# Varying a minibinder against a Zymomonas ABC transporter related protein

A phenylalanine sits in a largely hydrophobic patch of the target, among methionine, tyrosine, isoleucine and valine side chains. That target is an ABC transporter related protein from Zymomonas, possibly a single domain of it, and the binder is a helical miniprotein of 65 residues.

Target sequence: MSAAIQLAHLSKNFGTRPVLKDINLTVPKGSLFAFLGNNGQGKSTTIRIITGLYRITSGKVTVLGQDMQKNPIPALARMGCLVDSPSLYNHMTAQEFLKIGCVVKDIPYQDIDRVLAIVNLHTEPRLKIALYSLGMRQRLALAHALLGNPELLVLDEPTNGLDPEGIKEIRELLVSLPEKTGCTVFFSSHQLEEVEKTASHLALLDQGTILFQGELEEIRAAGRSALRLDVTDVEKTFAFLSQSSYQVSHYGDHRLLVDNMTREEASALYRQLVAADIDFYQAILEKPSLEEWFSQQMATSRNKA

Starting binder: MRKEYKEVLELFSEEDVKKYKEIVKQGKTEEELEEMLKEAFRSNDPLEIGLMYALIKEREKEEKQ

Folding the sequences together gives this model.
Amino acid sequence: MSAAIQLAHLSKNFGTRPVLKDINLTVPKGSLFAFLGNNGQGKSTTIRIITGLYRITSGKVTVLGQDMQKNPIPALARMGCLVDSPSLYNHMTAQEFLKIGCVVKDIPYQDIDRVLAIVNLHTEPRLKIALYSLGMRQRLALAHALLGNPELLVLDEPTNGLDPEGIKEIRELLVSLPEKTGCTVFFSSHQLEEVEKTASHLALLDQGTILFQGELEEIRAAGRSALRLDVTDVEKTFAFLSQSSYQVSHYGDHRLLVDNMTREEASALYRQLVAADIDFYQAILEKPSLEEWFSQQMATSRNKA
Amino acid sequence: MRKEYKEVLELFSEEDVKKYKEIVKQGKTEEELEEMLKEAFRSNDPLEIGLMYALIKEREKEEKQ
């Protein structure tokens, strides 16, 4: 029942231009929560509101129990942020850079070893940041945000600009953080594939509104599957299935795809195939990817018009 | 100078320390120095924050003695 972030009826305008339109969002404590959307849809505005940098037009913003529009300081003291690219630290080691954060935040130097181990930068203590890859620099910025063992991390596009290896490193790190530190992680992304590999929960932001929010596992469970059929006679099977309401298409040699299937519907289809003396080698009922699920939701929404 | 502030300042080049010392010298009151520090925090640059923090805090201590 406990939430790290709660947005209630949140709206934000810049002059007359609406950017956020009645946003309602709940980020559970301990979750790895993805705030998903294309660039320009309001993600950065939302993050700046959550971190107390922007005033809202209407609604309420609660972070770690604090109204961020009235008194943000108690929540800010308990959270870490990665919102902008960090400055270059070329002449320093990671330990030297983190000492600056400890002095400013009044955190014991002993915390440096903890955060370096979490981000896997503890094994080369003399390596200068000038020799760091972009991925290593991003992990160091995350270590800085972890100083003082915050209850909440707010990360704006933490994998943006990284090569594939750097993206994988940050993904694995983010997946590990709730278990290793007990913190809640809220991050923005525009990359559906990475969200699917990373998040426990998500919200989809489009044109200043939230189209969906919830657990990734519940989205996948509610999504209708597709049935891949490997058959002896593809044209016979296609013709048979096309006479019914099934959404069938060709899917390679000797293969058909039947969209939008439940287990019960697949079972009925198997009985129909047997009754019609249609041979099949394999039948695989697969849940859709997150991208396929969203495409199906968007197609359904547009067809209502 | 407190040991931790000295350690922070030693992490920066002499050129950067000199540059920011000149900026801090322009502060004439404790209130002006606090505002300079707040502006450093608004930059969201850990290096600028650290350098300005150490210099301003050390100057504030010297003036109270």
């Amino acid at each position: 029942m406990s939430a790290a972030i709660q947005l209630a009826h949140l709206s934000k305008n810049f002059g007359t231009r609406p950017v956020l339109k009645d946003i309602n969002l709940t980020v559970p404590k301990g979750s790895l929560f993805a705030f998903l959307g294309n660039n320009g849809q309001g993600k950065s505005t939302t993050i700046r509101i959550i971190t107390g940098l922007y005033r809202i037009t209407s609604g309420k913003v609660t972070v770690l129990g604090q109204d961020m529009q009235k008194n943000p300081i108690p929540a800010l003291a308990r959270m870490g942020c990665l919102v902008d690219s960090p400055s270059l630290y070329n002449h320093m080691t990671a330990q030297e850079f983190l000492k600056i954060g400890c002095v400013v935040k009044d955190i014991p130097y002993q915390d440096i070893d903890r955060v370096l181990a979490i981000v896997n930068l503890h094994t080369e203590p003399r390596l200068k940041i000038a020799l760091y890859s972009l991925g290593m620099r991003q992990r160091l910025a995350l270590a800085h945000a972890l100083l003082g063992n915050p209850e909440l991390l707010v990360l704006d596009e933490p994998t943006n600009g990284l090569d594939p290896e750097g993206i994988k490193e940050i993904r694995e790190l983010l997946v590990s953080l709730p278990e290793k530190t007990g913190c809640t992680v809220f991050f923005s992304s525009h990359q559906l594939e990475e969200v699917e590999k990373t998040a426990s929960h998500l919200a989809l932001l489009d044109q200043g509104t939230i189209l969906f929010q919830g657990e990734l596992e519940e989205i996948r469970a509610a999504g209708r599957s597709a049935l891949r059929l490997d058959v002896t006679d593809v044209e016979k099977t296609f013709a048979f299935l096309s006479q019914s309401s099934y959404q069938v298409s060709h899917y390679g040699d000797h293969r058909l795809l039947v969209d939008n299937m439940t287990r019960e519907e697949a079972s009925a289809l198997y009985r129909q195939l047997v009754a019609a003396d249609i041979d099949f080698y394999q039948a695989i009922l697969e849940k859709p990817s997150l991208e396929e699920w969203f495409s199906q939701q968007m197609a359904t929404s547009r067809n209502k018009a | 100078m407190r040991k931790e502030y000295k350690e922070v300042l030693e992490l920066f080049s002499e050129e950067d320390v000199k540059k920011y010392k000149e900026i801090v010298k322009q502060g004439k009151t404790e209130e002006e120095l606090e505002e300079m520090l707040k502006e450093a925090f608004r930059s969201n640059d850990p290096l600028e924050i650290g350098l300005m923090y150490a210099l301003i805090k050390e100057r504030e201590k010297e003036e109270k003695q």

All structures here are modelled, so every effect on binding is a prediction rather than a measurement. Each step alters the template, meaning the best design so far.

## Step 1: Leu47 to Phe

Following the change of Leu47 to Phe, the complex is predicted to be less stable. In the binder's fourth helix, leucine nestles against the target's Tyr89, Met92 and Phe97. With phenylalanine, the binder cannot be placed reliably, perhaps because the rigid ring fits that space poorly. Leu47 stays.

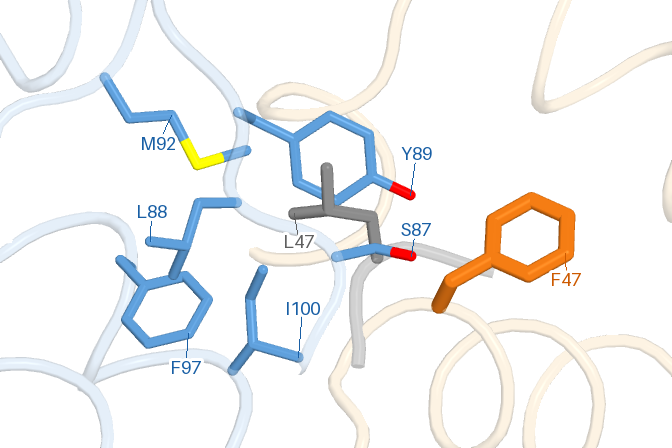
Leu47 to Phe, with the old side chain gray, the new one orange, and target residues including Tyr89, Met92 and Phe97 blue. In every panel, a dashed line is a polar contact in that particular model; the text counts only contacts that most of the models share.

## Step 2: Glu63 to Leu

If Glu63 is changed to Leu, the binder is expected to bind far better. Neither side chain, late in the fourth helix, keeps a lasting hold on the target. Binder Asn44 newly meets target Leu53, but the contacts hardly explain so large a gain. This variant becomes the template.

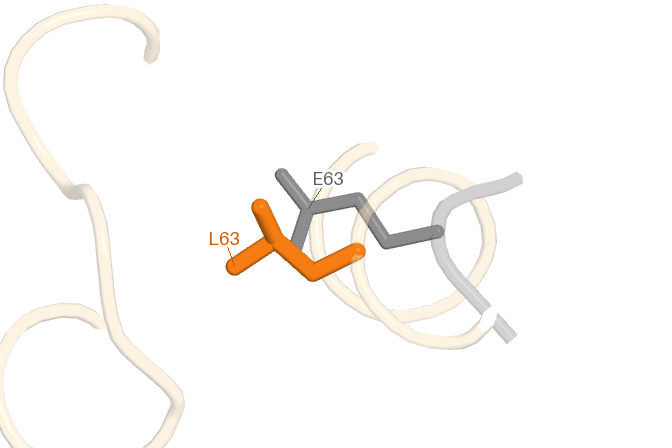
Glu63 to Leu, with the old binder laid onto the new pose and no target residue near enough to draw.

## Step 3: Val8 to Glu

Built from the template, the Val8 to Glu variant is predicted to be much the weaker binder. Valine, in the first helix, rests against the target's Ile100 and Val103, while glutamate yields no trustworthy pose. Burying a charge against those hydrocarbon side chains is probably costly. Val8 stays.

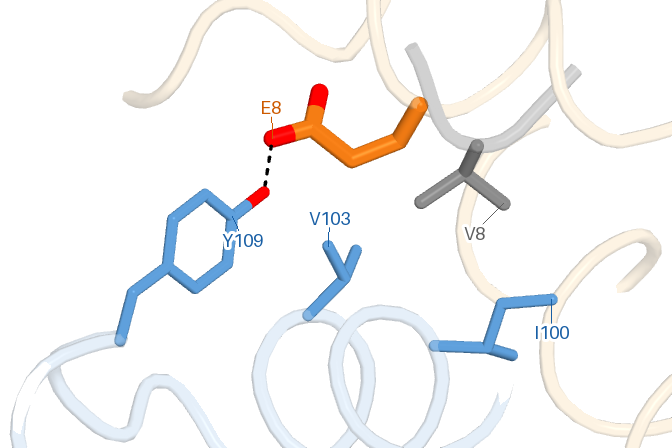
Val8 to Glu, beside target Ile100, Val103 and Tyr109.

## Step 4: Phe41 to Tyr

Predicted binding rises when Phe41 becomes Tyr. This third-helix ring leaves the target's Val104 for its Ile73 and Leu76. Nearby, binder Leu37 reaches target Ile73, and binder Lys38 meets target Asn71 and hydrogen-bonds to the backbone of target Lys70. The added hydroxyl may favor a ring placement that draws the helix alongside this patch. Tyr41 joins the template.

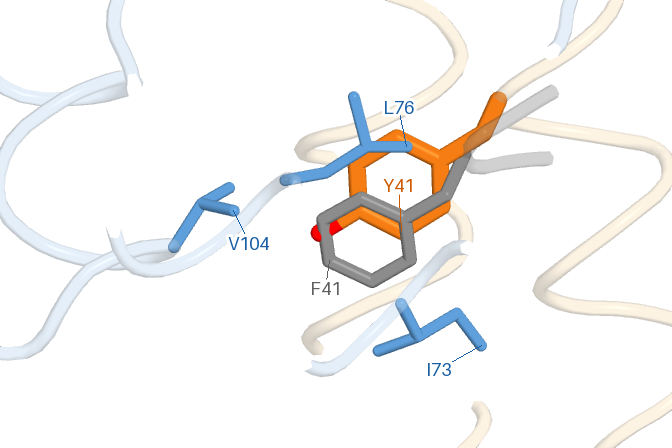
Phe41 to Tyr, among target Ile73, Leu76 and Val104.

## Step 5: Tyr53 to Leu

Compared with the template, the binder carrying Tyr53 to Leu shows a loss of predicted affinity. Both side chains reach target Val104 from the fourth helix, but binder Leu11 loses target Met92, and binder Lys38 loses its hydrogen bond. The broader ring may help seat the whole binder. Tyr53 stays.

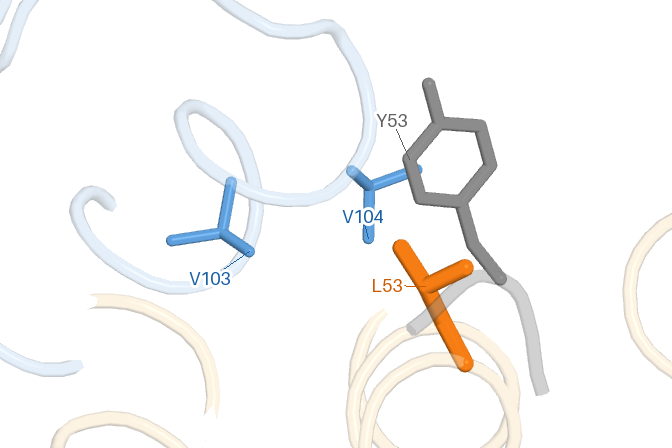
Tyr53 to Leu, beside target Val103 and Val104.

## Step 6: Asn44 to Gly

With Asn44 changed to Gly, the binder's modelled grip is about the same. This loop asparagine leans on target Leu53 and hydrogen-bonds to the backbone of target Val83, whereas glycine only grazes Leu53. Those contacts may be worth little, or glycine's backbone freedom may offset their loss. The template is unchanged.

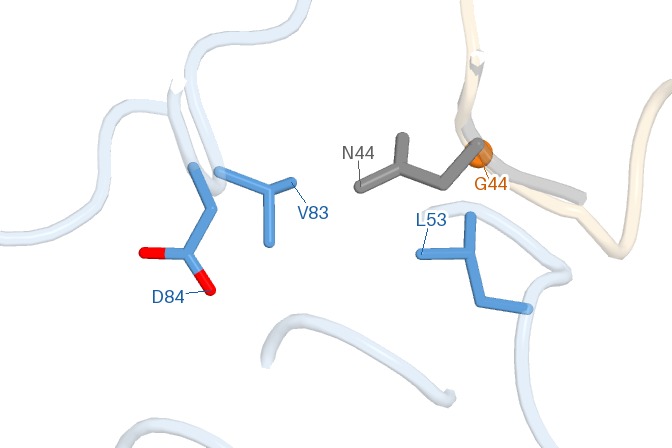
Asn44 to Gly, near target Leu53, Val83 and Asp84.

## Step 7: Arg2 to Met and Tyr41 to Phe

Following Arg2 to Met and Tyr41 to Phe, the modelled complex is far less stable. Near the binder's amino terminus, methionine gives up arginine's salt bridge with target Asp106. Phe41 returns from the target's Ile73 and Leu76 to its Val104, and the binder shifts position. Undoing step 4 probably explains part of the loss, and the missing salt bridge may add to it. Neither change is kept.

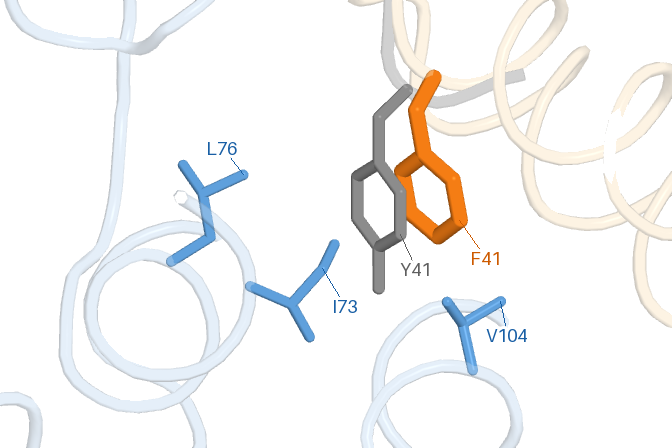
Tyr41 to Phe, with target Ile73, Leu76 and Val104.

## Step 8: Ala54 to Asp

If Ala54 is changed to Asp, the binder is expected to bind far worse. This fourth-helix alanine has no persistent target partner, yet aspartate leaves the pose uncertain. A larger, charged group might disturb the binder's own packing or lie too near the hydrophobic interface. Ala54 stays.

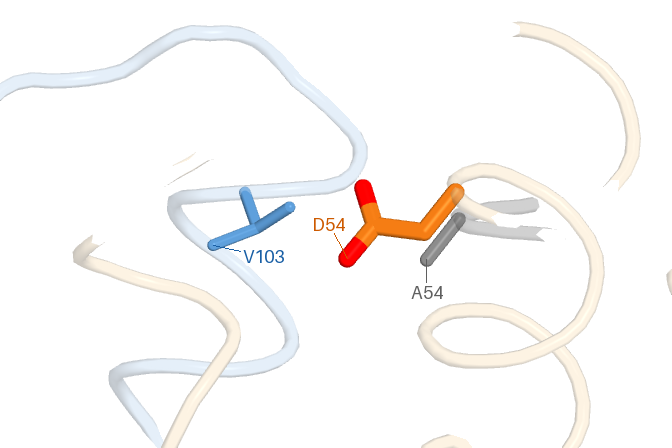
Ala54 to Asp, with the variant laid onto the earlier design's pose near target Val103.

## Step 9: Lys38 to Glu and Leu47 to Pro

The variant combining Lys38 to Glu and Leu47 to Pro is computed to be a much weaker binder. Glutamate loses lysine's contacts along the target from Lys70 to Ile73. Proline keeps target Phe97 but loses Tyr89 and Met92, which the longer leucine reaches. Either change could be responsible, and neither is kept.

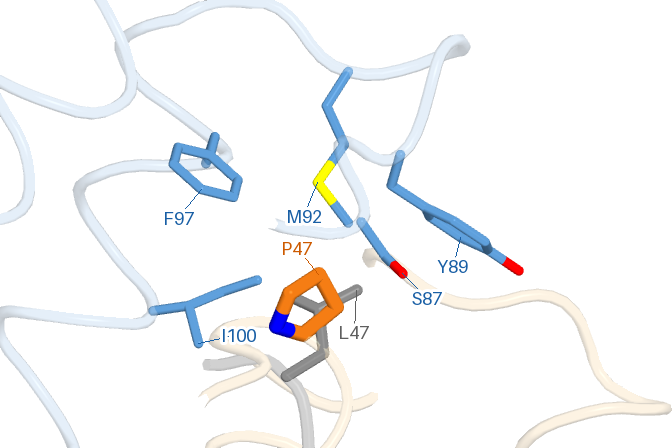
Leu47 to Pro, facing target residues including Tyr89, Met92 and Phe97.

## Step 10: Tyr5 to Leu

Predicted binding drops when Tyr5 becomes Leu. The first-helix tyrosine lies against target Val103, which leucine merely brushes, and binder Lys38 loses its hydrogen bond. The ring's reach seems to matter more than hydrophobicity alone. Tyr5 stays.

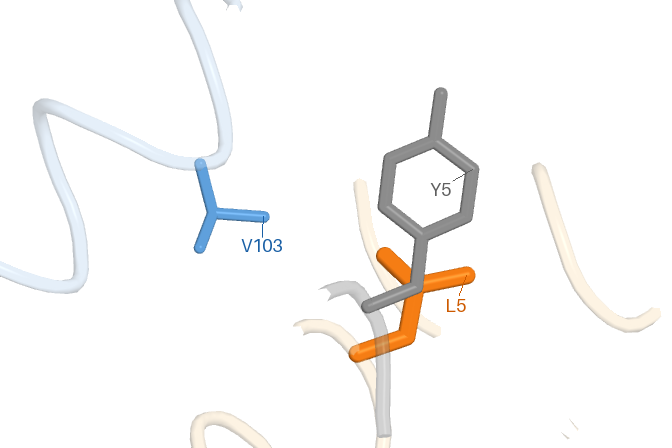
Tyr5 to Leu, beside target Val103.

## Step 11: Glu34 to Phe

Compared with the template, the binder carrying Glu34 to Phe shows lower computed affinity. This third-helix position trades a hydrogen bond to target Asn71 for contact with target Ile73, and binder Lys38 also slips off Asn71. The target's polar loop appears to prefer a polar partner. Glu34 stays.

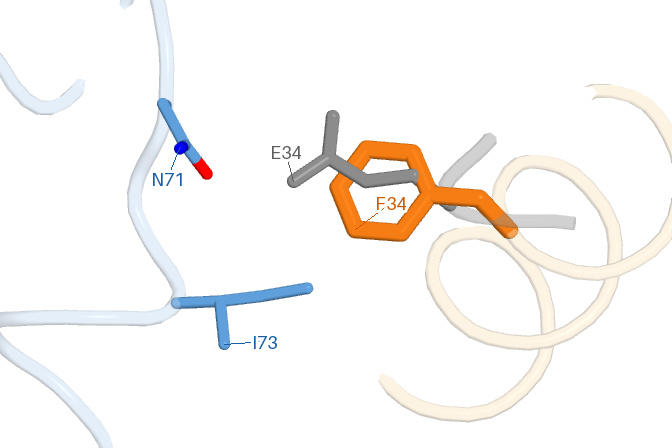
Glu34 to Phe, near target Asn71 and Ile73.

## Step 12: Glu4 to Asn and Tyr41 to Phe

With Glu4 to Asn and Tyr41 to Phe, the binder is predicted to grip far worse. In the first helix, glutamate only skims the target's Val103 and Tyr109, while asparagine hydrogen-bonds to Tyr109. However, Phe41 again leaves the target's Ile73 and Leu76 for Val104, and binder Leu37 and Lys38 lose contacts too. The reversal probably contributes, while the effect of Asn4 alone is untested. Neither change is kept.

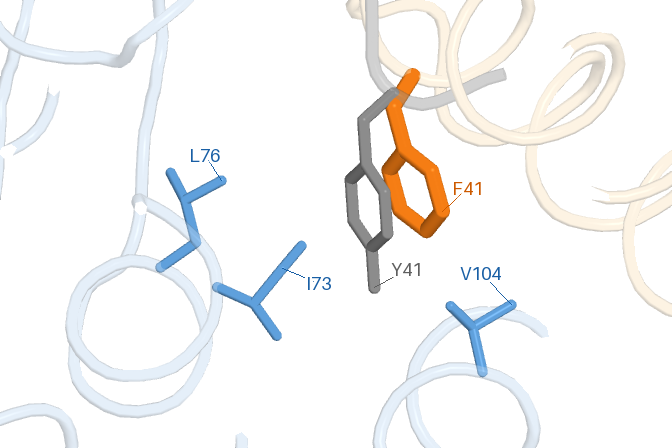
Tyr41 to Phe, alongside target Ile73, Leu76 and Val104.

## Step 13: Gly50 to Ala

Following Gly50 to Ala, the complex is predicted to be less stable. Either residue, in the fourth helix, makes only glancing contact with the target's Ile100 and Val104. Yet binder Val8, Leu11 and Pro46 part from target Ile100, Glu96 and His144, respectively, suggesting that even a methyl group wedges the surfaces apart. Gly50 stays.

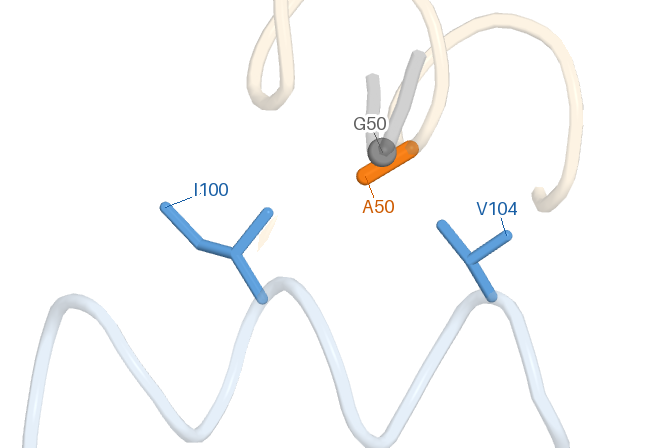
Gly50 to Ala, opposite target Ile100 and Val104.

## Step 14: Tyr41 to Ile

If Tyr41 is changed to Ile, the binder is expected to bind far worse. Isoleucine gives up the target's Ile73 and Leu76 and scarcely reaches its Leu53. The contacts that binder Leu37 and Lys38 gain in step 4 also vanish. A short, branched side chain probably cannot span the gap. Tyr41 stays.

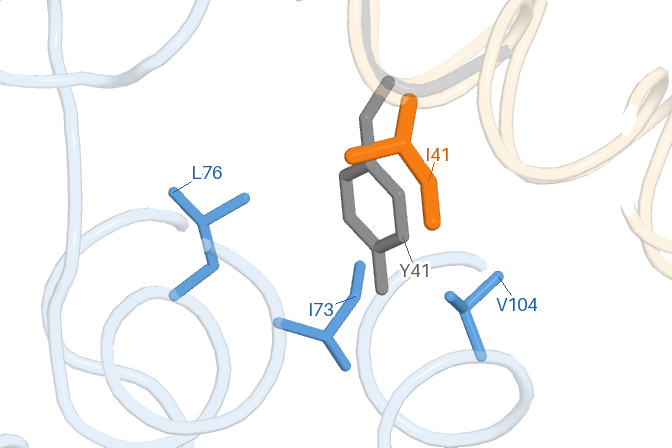
Tyr41 to Ile, with target Ile73, Leu76 and Val104.

## Step 15: Tyr20 to Lys and Asn44 to Gly

The variant combining Tyr20 to Lys and Asn44 to Gly is predicted to be the stronger binder. Position 20, in the second helix, holds no lasting target contact either way, and Gly44 again sheds the hydrogen bond to target Val83. Because glycine alone is about neutral in step 6, the gain probably comes from Lys20, by itself or together with Gly44. The contacts do not say why. Both changes are kept.

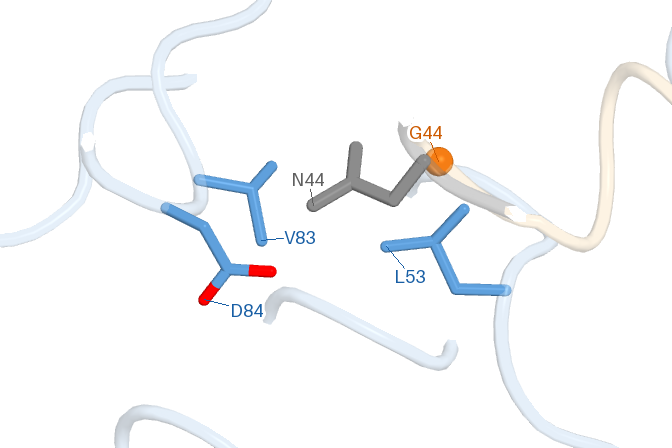
Asn44 to Gly, beside target Leu53, Val83 and Asp84.

## The best design

The step 15 variant is the best overall, with far better predicted binding than the start and a confidently modelled interface. It carries Tyr20 to Lys, Phe41 to Tyr, Asn44 to Gly and Glu63 to Leu.

Final binder: MRKEYKEVLELFSEEDVKKKKEIVKQGKTEEELEEMLKEAYRSGDPLEIGLMYALIKEREKELKQ

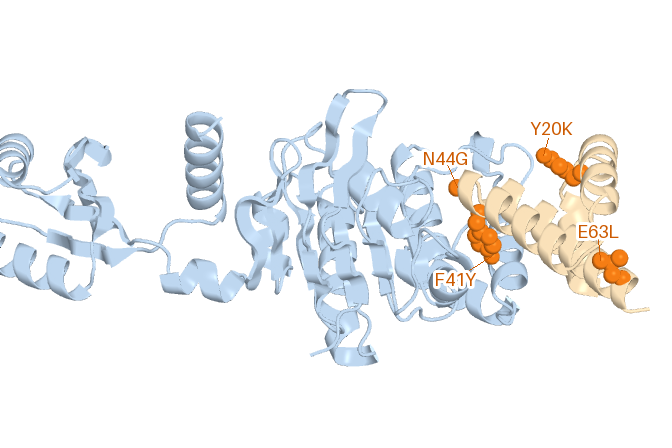
The final complex, with the target pale blue, the binder pale orange, and side chains that differ from the start as orange spheres.

## What this target wants

The predictions favor close hydrophobic cover of the target's Ile100, Val103 and Val104. Binder Val8, Leu11, Phe12 and Ile49 supply it, along with positions 5 and 53, where tyrosine does better than leucine. Binder Pro46 and Leu47 cover target Phe97, with leucine preferred to phenylalanine at 47.

They also favor Tyr41 against the target's Ile73 and Leu76, supported by binder Leu37, with the polar Glu34 and Lys38 facing target Asn71. Away from the interface, Leu63 and probably Lys20 help for unexplained reasons.

The changes to avoid, by these predictions, are a negative charge at binder position 8 or 54, added bulk at 50, phenylalanine at 34, and phenylalanine or isoleucine at 41.